# Sequential substitutions in a nanobody directed at a UrcA family protein

This site poses a mixed chemical problem. Its helices present a greasy surface bordered by acidic and basic side chains lying close together. A binder must bury hydrophobic groups there without stranding a charge or placing it beside its like. Every structure and outcome below is a model's prediction; none is an experimental measurement.

Target, a UrcA family protein from a Deltaproteobacteria bacterium: MLRTGSRLIVIGLGLGLAVGACKRDPAAAPPCGAVGSKLLVIARNNLDGGKAQHDDTTRRAVLAQLPAMRDALVHACEDTRWSEGVRRCMVAAVDHSAFEACRAQLTDAQRQALERRGSGSR

Starting nanobody: QVQLQESGGGLEQAGDSLRLSCAASGLTSSRANMGWFRQAPGKEREFVAYIMSFLSPTYYTNSVKGRFTISRDNAKNTVYLQMNSLKPEDTAVYYCARQKKPGWGFGPSDMDYWGQGTQVTVSS

In silico complex, binder last:
Amino acid sequence: MLRTGSRLIVIGLGLGLAVGACKRDPAAAPPCGAVGSKLLVIARNNLDGGKAQHDDTTRRAVLAQLPAMRDALVHACEDTRWSEGVRRCMVAAVDHSAFEACRAQLTDAQRQALERRGSGSR
Amino acid sequence: QVQLQESGGGLEQAGDSLRLSCAASGLTSSRANMGWFRQAPGKEREFVAYIMSFLSPTYYTNSVKGRFTISRDNAKNTVYLQMNSLKPEDTAVYYCARQKKPGWGFGPSDMDYWGQGTQVTVSS
């Protein structure tokens, strides 16, 4: 019968290659992109699960600016080379207050650079 | 007992500029989300401008975009509204408002503290 050939070729060698080649450093510090992604999660959770009285108009305005805010945060993180400690702090934050508190680990110059990107004063 | 005090209102001609100030006292934190609202006679209070504590992003109602600028001086616990190219339709009582807890919404229902208001009158 014609089905015998398809069952004999199941060789797991390809699976071994994927496992051996895909080593991830479990202690690797999160990249600045992960900090930006965390900001989006915190903001969306606050808008969706916070005060039930949020205006649809103001909610839409914040949501529309979130990509730009994430980009400003990521660029500040990359351009001023935020430490692994700051990046770990922010990615681990459970809410906005915890996320914002991580700014205490930035230098004054790093905080000022972040504020300039956020304010659009340029 | 947080208190907000607006100042800088007055009578202006169309095309003029004016800067409003909002000084905050009784604060437990110097960093807060703050905004400006206005109420014209016979109308509901409307959002004008908002500045968040985190990253200082700013938001404006469409009718003031490009003319008004909100800014903050955290050392003085003060928020400003620079109003350029004033129009008669900008005539209103302007209110400063602040949130008790940091959040991402900025409608009137999201504000916990309000100032007494300052009158801005723009004649043609």
């Amino acid at each position: 019968m014609l089905r015998t050939g398809s069952r004999l070729i199941v060789i797991g060698l390809g699976l071994g290659l994927a496992v051996g080649a895909c080593k991830r450093d479990p202690a690797a510090a999160p990249p600045c992109g992960a900090v930006g992604s965390k900001l989006l999660v915190i903001a969306r959770n606050n808008l969706d699960g916070g005060k039930a009285q949020h205006d649809d108009t103001t909610r839409r305005a914040v949501l529309a600016q979130l990509p730009a805010m994430r980009d400003a945060l990521v660029h500040a993180c990359e351009d001023t080379r935020w430490s692994e400690g700051v990046r770990r702090c922010m990615v681990a934050a459970v809410d906005h207050s915890a996320f914002e508190a991580c700014r205490a680990q930035l230098t004054d110059a790093q905080r000022q650079a972040l504020e300039r990107r956020g304010s659009g004063s340029r | 007992q947080v208190q907000l005090q607006e100042s800088g209102g007055g009578l202006e001609q169309a095309g003029d500029s004016l800067r409003l100030s909002c000084a905050a006292s009784g604060l437990t934190s110097s960093r807060a989300n703050m905004g400006w609202f206005r109420q014209a006679p016979g109308k509901e209070r409307e959002f004008v401008a908002y500045i968040m504590s985190f990253l200082s992003p700013t938001y404006y109602t469409n009718s003031v975009k490009g003319r008004f600028t909100i800014s903050r001086d955290n050392a003085k616990n003060t928020v400003y509204l620079q109003m350029n190219s004033l129009k008669p339709e900008d005539t209103a009582v302007y209110y400063c408002a602040r949130q008790k807890k940091p959040g991402w919404g900025f409608g009137p229902s999201d504000m916990d503290y309000w100032g007494q208001g300052t009158q801005v009158t723009v004649s043609s």

Numbering runs sequentially along each chain and follows no antibody scheme. In the starting model, CDR1 residue R31 forms salt bridges with the target's E100 and E115. In CDR2, F54 lies against the target's H96, F99, E100 and R103, and L55 against its M69 and L114. In CDR3, W104 fills a hydrophobic patch that includes the target's L47, V62 and M69.

Trial 1. When S56H, P102T and W104N are introduced, the complex with the target is predicted to be much weaker, and the start remains the running best. S56 had hydrogen-bonded to the target's E115, P102 had touched its H96, and W104 had covered its hydrophobic patch. The variant has no reliable modelled placement. A likely factor is W104N, which offers a small polar group to a greasy surface.

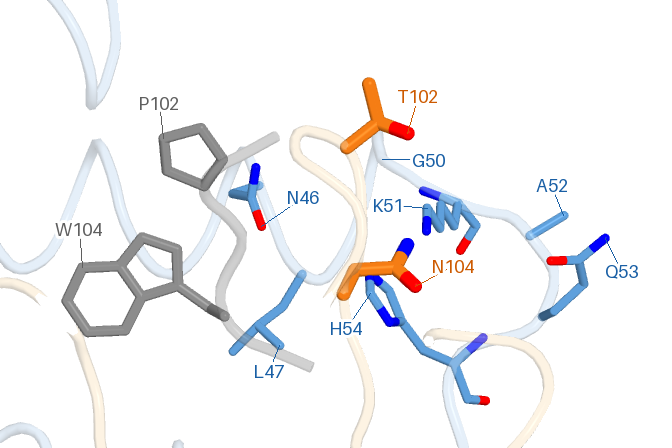
Close-up of W104N and P102T near target residues N46, L47 and H54, with old side chains gray, new ones orange and target residues blue. Only one of the repeated predictions is pictured each time, with dashes for its possible hydrogen bonds; the text follows the consensus of the predictions, so the two can differ.

Trial 2. The R31T, W104F, P108V variant will presumably show predicted binding on par with the running best, which is retained. T31 loses the salt bridges to the target's E100 and E115, while position 108 has no steady contact either way. F104 still packs on the target's A43, L47 and V62 and keeps its backbone hydrogen bond to N46. Presumably a smaller aromatic ring still suits this patch.

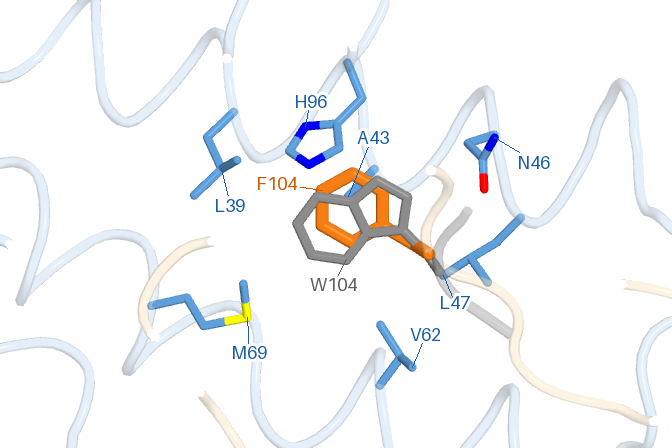
Close-up of W104F beside target residues L47, V62, M69 and H96.

Trial 3. S53D, L55M, S56G and G103T, and binding to the target. Predicted direction: upward, making this the running best. D53 gains a salt bridge with the target's R103, though it also sits near the acidic E100. M55 extends the contacts of L55 to the target's A72, L73 and G118. G56 gives up the hydrogen bond to E115, and T103 barely reaches N46. The new charge pairing may help, but the four substitutions are not separated.

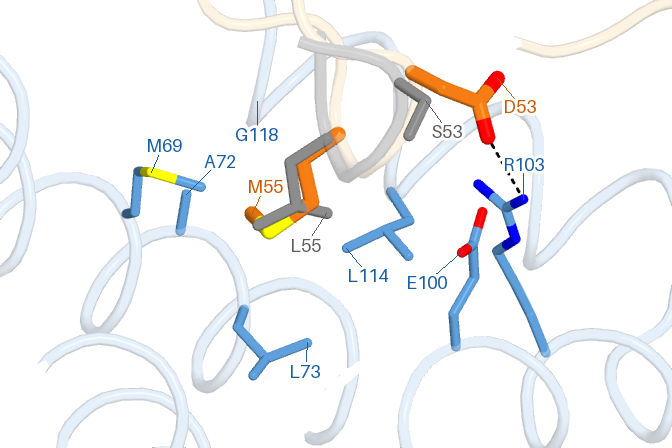
Close-up of L55M and S53D with target residues M69, L73, R103 and L114.

Trial 4. When K101R and S109D are introduced, the complex with the target is predicted to be much weaker, so neither is kept. Both sit in CDR3. K101 only grazes the target's S97, and R101 loses even that; S109 and D109 alike only skirt its K51. These contacts do not explain so large a drop.

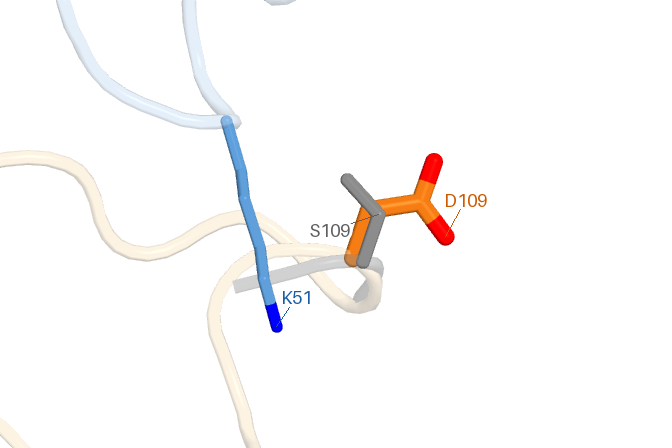
Close-up of S109D near target residue K51.

Trial 5. The F54L, M55L variant will presumably show far weaker predicted binding than the running best, which stands. F54 had packed on the target's H96, F99, E100 and R103, and M55 on its M69, L73 and L114. With both replaced, the model finds no dependable arrangement. Losing the aromatic ring at 54 may matter, but M55L changes at the same time.

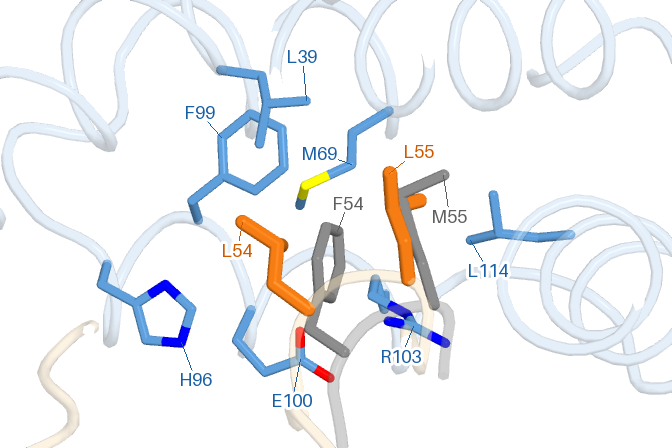
Close-up of M55L and F54L with target residues M69, F99, R103 and L114.

Trial 6. W104F and G107R, and binding to the target. Predicted direction: upward, and both are carried forward. F104 gives up W104's contacts with the target's L47, V62 and L66 but gains I42 and keeps the backbone hydrogen bond to N46. R107, where glycine had made only slight contact, now packs on the target's G50, A52 and T58. Elsewhere, K101 gains a salt bridge with the target's D95. The larger side chain at 107 plausibly adds contact, though its share of the gain is unresolved.

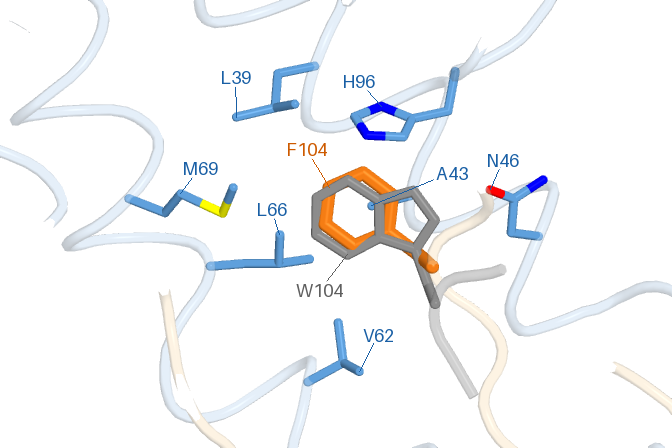
Close-up of W104F with target residues A43, N46, M69 and H96.

Trial 7. When F54S, K101L and S109V are introduced, the complex with the target is predicted to be much weaker, and the running best is unchanged. F54 had spanned the target's M90, F99, R103 and L114, K101 had paired with its D95, and S109 had scarcely met K51. No trustworthy pose emerges for the variant. Small, polar S54 probably cannot replace the buried ring, although K101L also removes a charge.

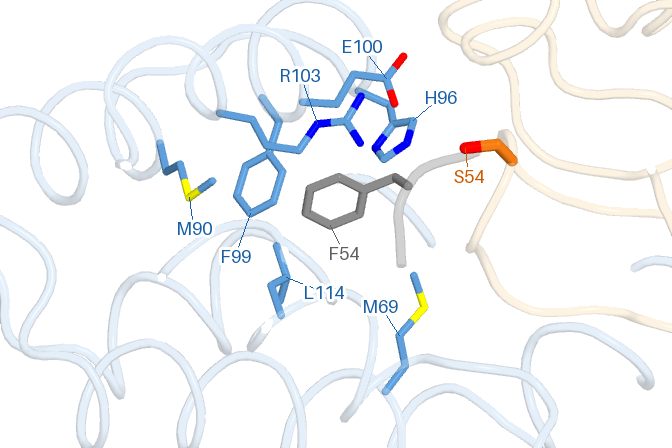
Close-up of F54S near target residues M90, F99, R103 and L114, laid onto the earlier pose.

Trial 8. The R31L, F54Y, F104Y variant will presumably show far weaker predicted binding than the running best, and is set aside. R31 had bridged to the target's E115, F54 had packed around its F99, and F104 around its A43 and M69. The model cannot place the new side chains with confidence. One possible cost is burying tyrosine's polar hydroxyl where phenylalanine sat, but the three changes are not isolated.

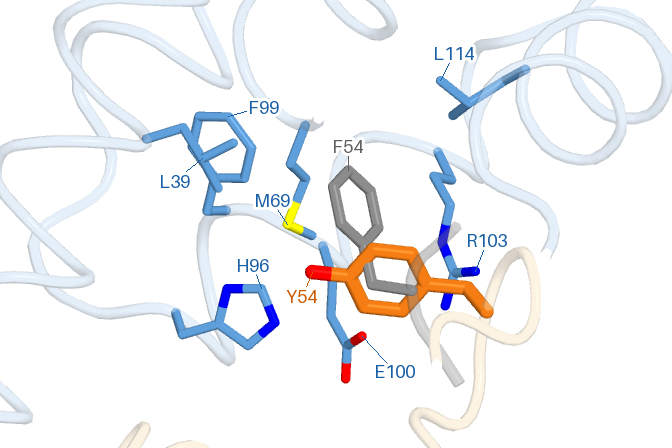
Close-up of F54Y near target residues H96, F99, R103 and L114, laid onto the earlier pose.

Trial 9. F54N and P102K, and binding to the target. Predicted direction: sharply downward, leaving the running best in place. F54 had packed on the target's M90, F99 and L114, and P102 on its S97 and E100. The variant's interface is not modelled reliably. Polar N54 is presumably a poor match for those hydrophobic neighbors, though P102K could also contribute.

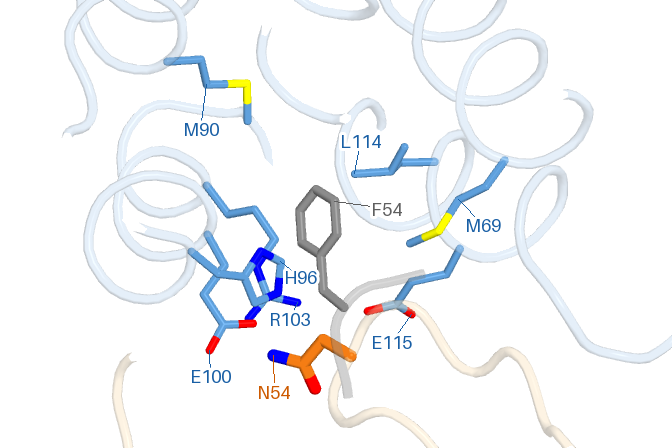
Close-up of F54N near target residues M90, H96, R103 and L114, laid onto the earlier pose.

Trial 10. When P57I, Y59M, K101N and P102K are introduced, the complex with the target is predicted to be no different, and the running best stays. I57 still packs on the target's M69. M59 keeps Q65 and gains M69, but leaves A61 and V62. N101 loses the salt bridge with the target's D95, while K102 forms one with its E100. This exchange of charge pairs may help balance the result.

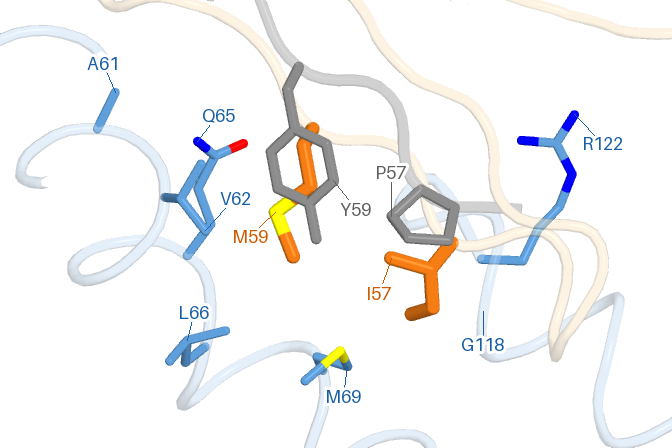
Close-up of Y59M and P57I with target residues A61, V62, Q65 and M69.

Trial 11. The F54T, P57A, Y59W, K101N variant will presumably show weaker predicted binding than the running best, so it is not adopted. T54 touches only the target's R103, where F54 had reached M90, F99 and L114 as well. A57 still packs on M69, W59 adds L66 and M69, and N101 loses the bridge to D95. The shrunken contact at 54 is a plausible cause, though not an isolated one.

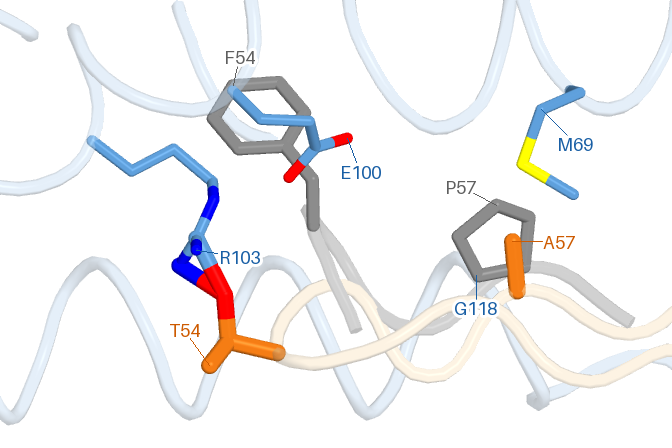
Close-up of F54T and P57A with target residues M69, E100, R103 and G118, the earlier binder laid onto the new pose.

Trial 12. D53S, M55L, Y59N and R107K, and binding to the target. Predicted direction: sharply downward, with nothing carried forward. D53 had bridged to the target's R103, M55 had packed on its L73 and L114, Y59 on its V62, and R107 on its A52. None of the replacements has a reliable modelled position. Loss of the negative charge facing R103 may contribute.

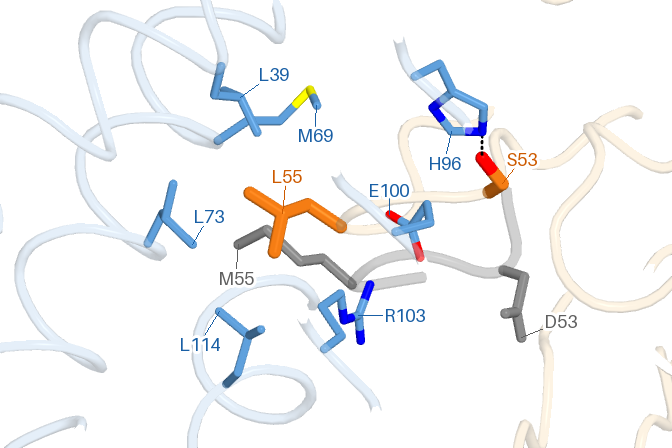
Close-up of M55L and D53S with target residues M69, L73, R103 and L114.

Trial 13. When D53S, M55L and T103S are introduced, the complex with the target is predicted to be much weaker, and the running best holds. S53 hydrogen-bonds to the target's E100 but loses the salt bridge with R103. L55 keeps M69 and L114 but not A72, L73 or G118, and S103 loses a hydrogen bond to N46. F54, itself unchanged, also loses M90, H96 and L114. The missing charge pair again offers a partial explanation.

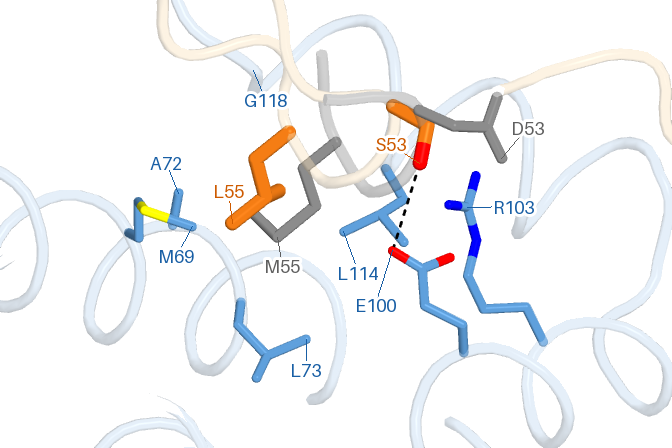
Close-up of M55L and D53S with target residues A72, L73, R103 and L114.

Trial 14. The R31K, F54G variant will presumably show far weaker predicted binding than the running best, which is kept. R31 had bridged to the target's E115 while lying near the like-charged R103; F54 had packed on M90, F99 and L114. The variant's placement is uncertain. R31K preserves the positive charge, whereas F54G removes a whole hydrophobic side chain, a probable but unisolated cost.

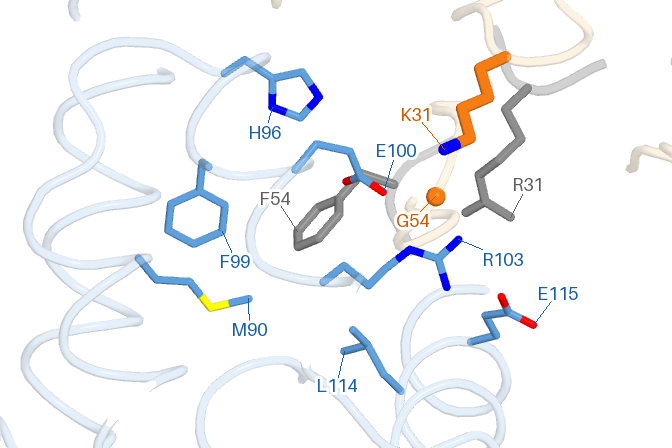
Close-up of F54G and R31K with target residues M90, F99, R103 and E115.

Trial 15. N33D, P57G and Q99K, and binding to the target. Predicted direction: upward, and all three enter the running best. D33 lies near the target's acidic E100, which looks unfavorable, and K99 makes no steady contact. G57 touches M69 less than P57 did. Meanwhile, D53 and F54 gain backbone hydrogen bonds to the target's R103 and E100, and Y59 gains M69. Small G57 may let the loop settle more closely, but this is only an inference.

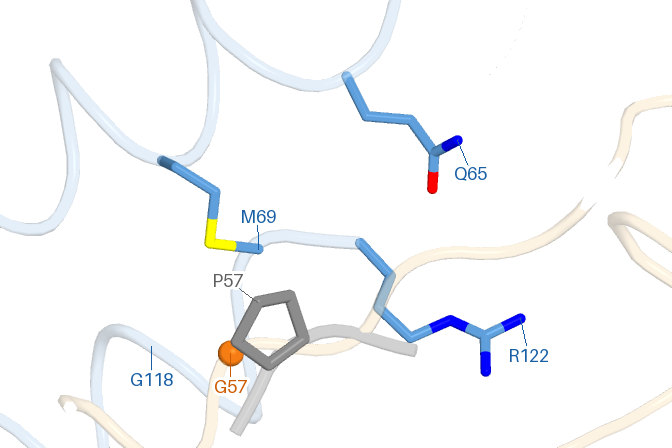
Close-up of P57G with target residues Q65, M69, G118 and R122.

Trial 16. When R31S, F54L and P102D are introduced, the complex with the target is predicted to be much weaker, and the running best is unchanged. R31 had bridged to the target's E115, F54 had packed on its L73, F99 and L114, and P102 on its S97 and E100. The model gives no firm pose. Leucine again lacks the aromatic ring of F54, although the other two changes may share the cost.

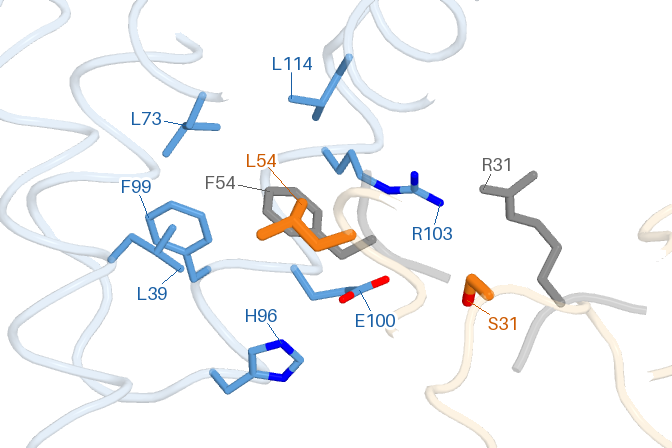
Close-up of F54L and R31S with target residues L73, F99, R103 and L114.

The overall best is the design from trial 15, predicted to bind far better than the start and modelled with a confident interface: QVQLQESGGGLEQAGDSLRLSCAASGLTSSRADMGWFRQAPGKEREFVAYIMDFMGGTYYTNSVKGRFTISRDNAKNTVYLQMNSLKPEDTAVYYCARKKKPTFGFRPSDMDYWGQGTQVTVSS

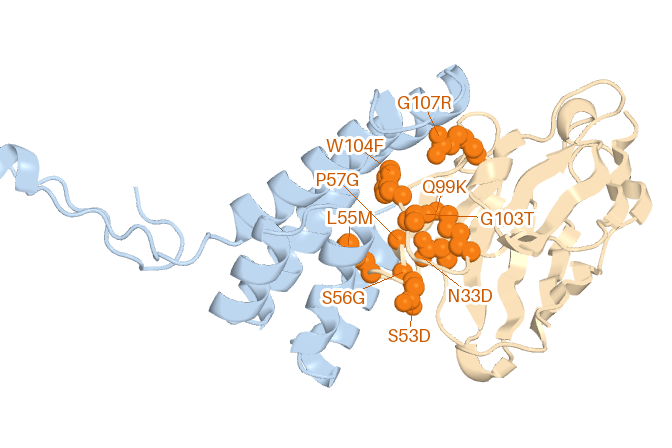
The whole final complex, with the target pale blue, the binder pale orange and the side chains that differ from the start as orange spheres.

Taken together, the predictions favor a binder that keeps phenylalanine at 54, against the target's F99, R103 and L114. Every replacement tried there (L, S, Y, N, T and G) accompanies a weaker prediction, though always with other changes. Position 104 favors a large hydrophobic aromatic: W and F both serve, while N and Y appear only in much weaker variants.

Aspartate at 53, facing the target's R103, and methionine at 55, against its L73 and L114, also look favorable. They arrive together, and their joint reversal is costly, so their separate worth is unknown. Arginine at 107 and glycine at 57 belong to improved sets, again without isolation. Position 59 seems to want a side chain that can pack on V62, Q65 or M69; methionine is tolerated in one combination.

Other positions call for caution. R31 pairs with E115, yet R31T shows no net cost in the starting context, where W104F and P108V accompany it. At 102, proline is retained, and lysine is tolerated in one set but not in another. The losses involving S109 remain unexplained. Above all, the predictions advise against putting small or polar groups into the hydrophobic contacts at 54 and 104, and against giving up the charge that faces R103.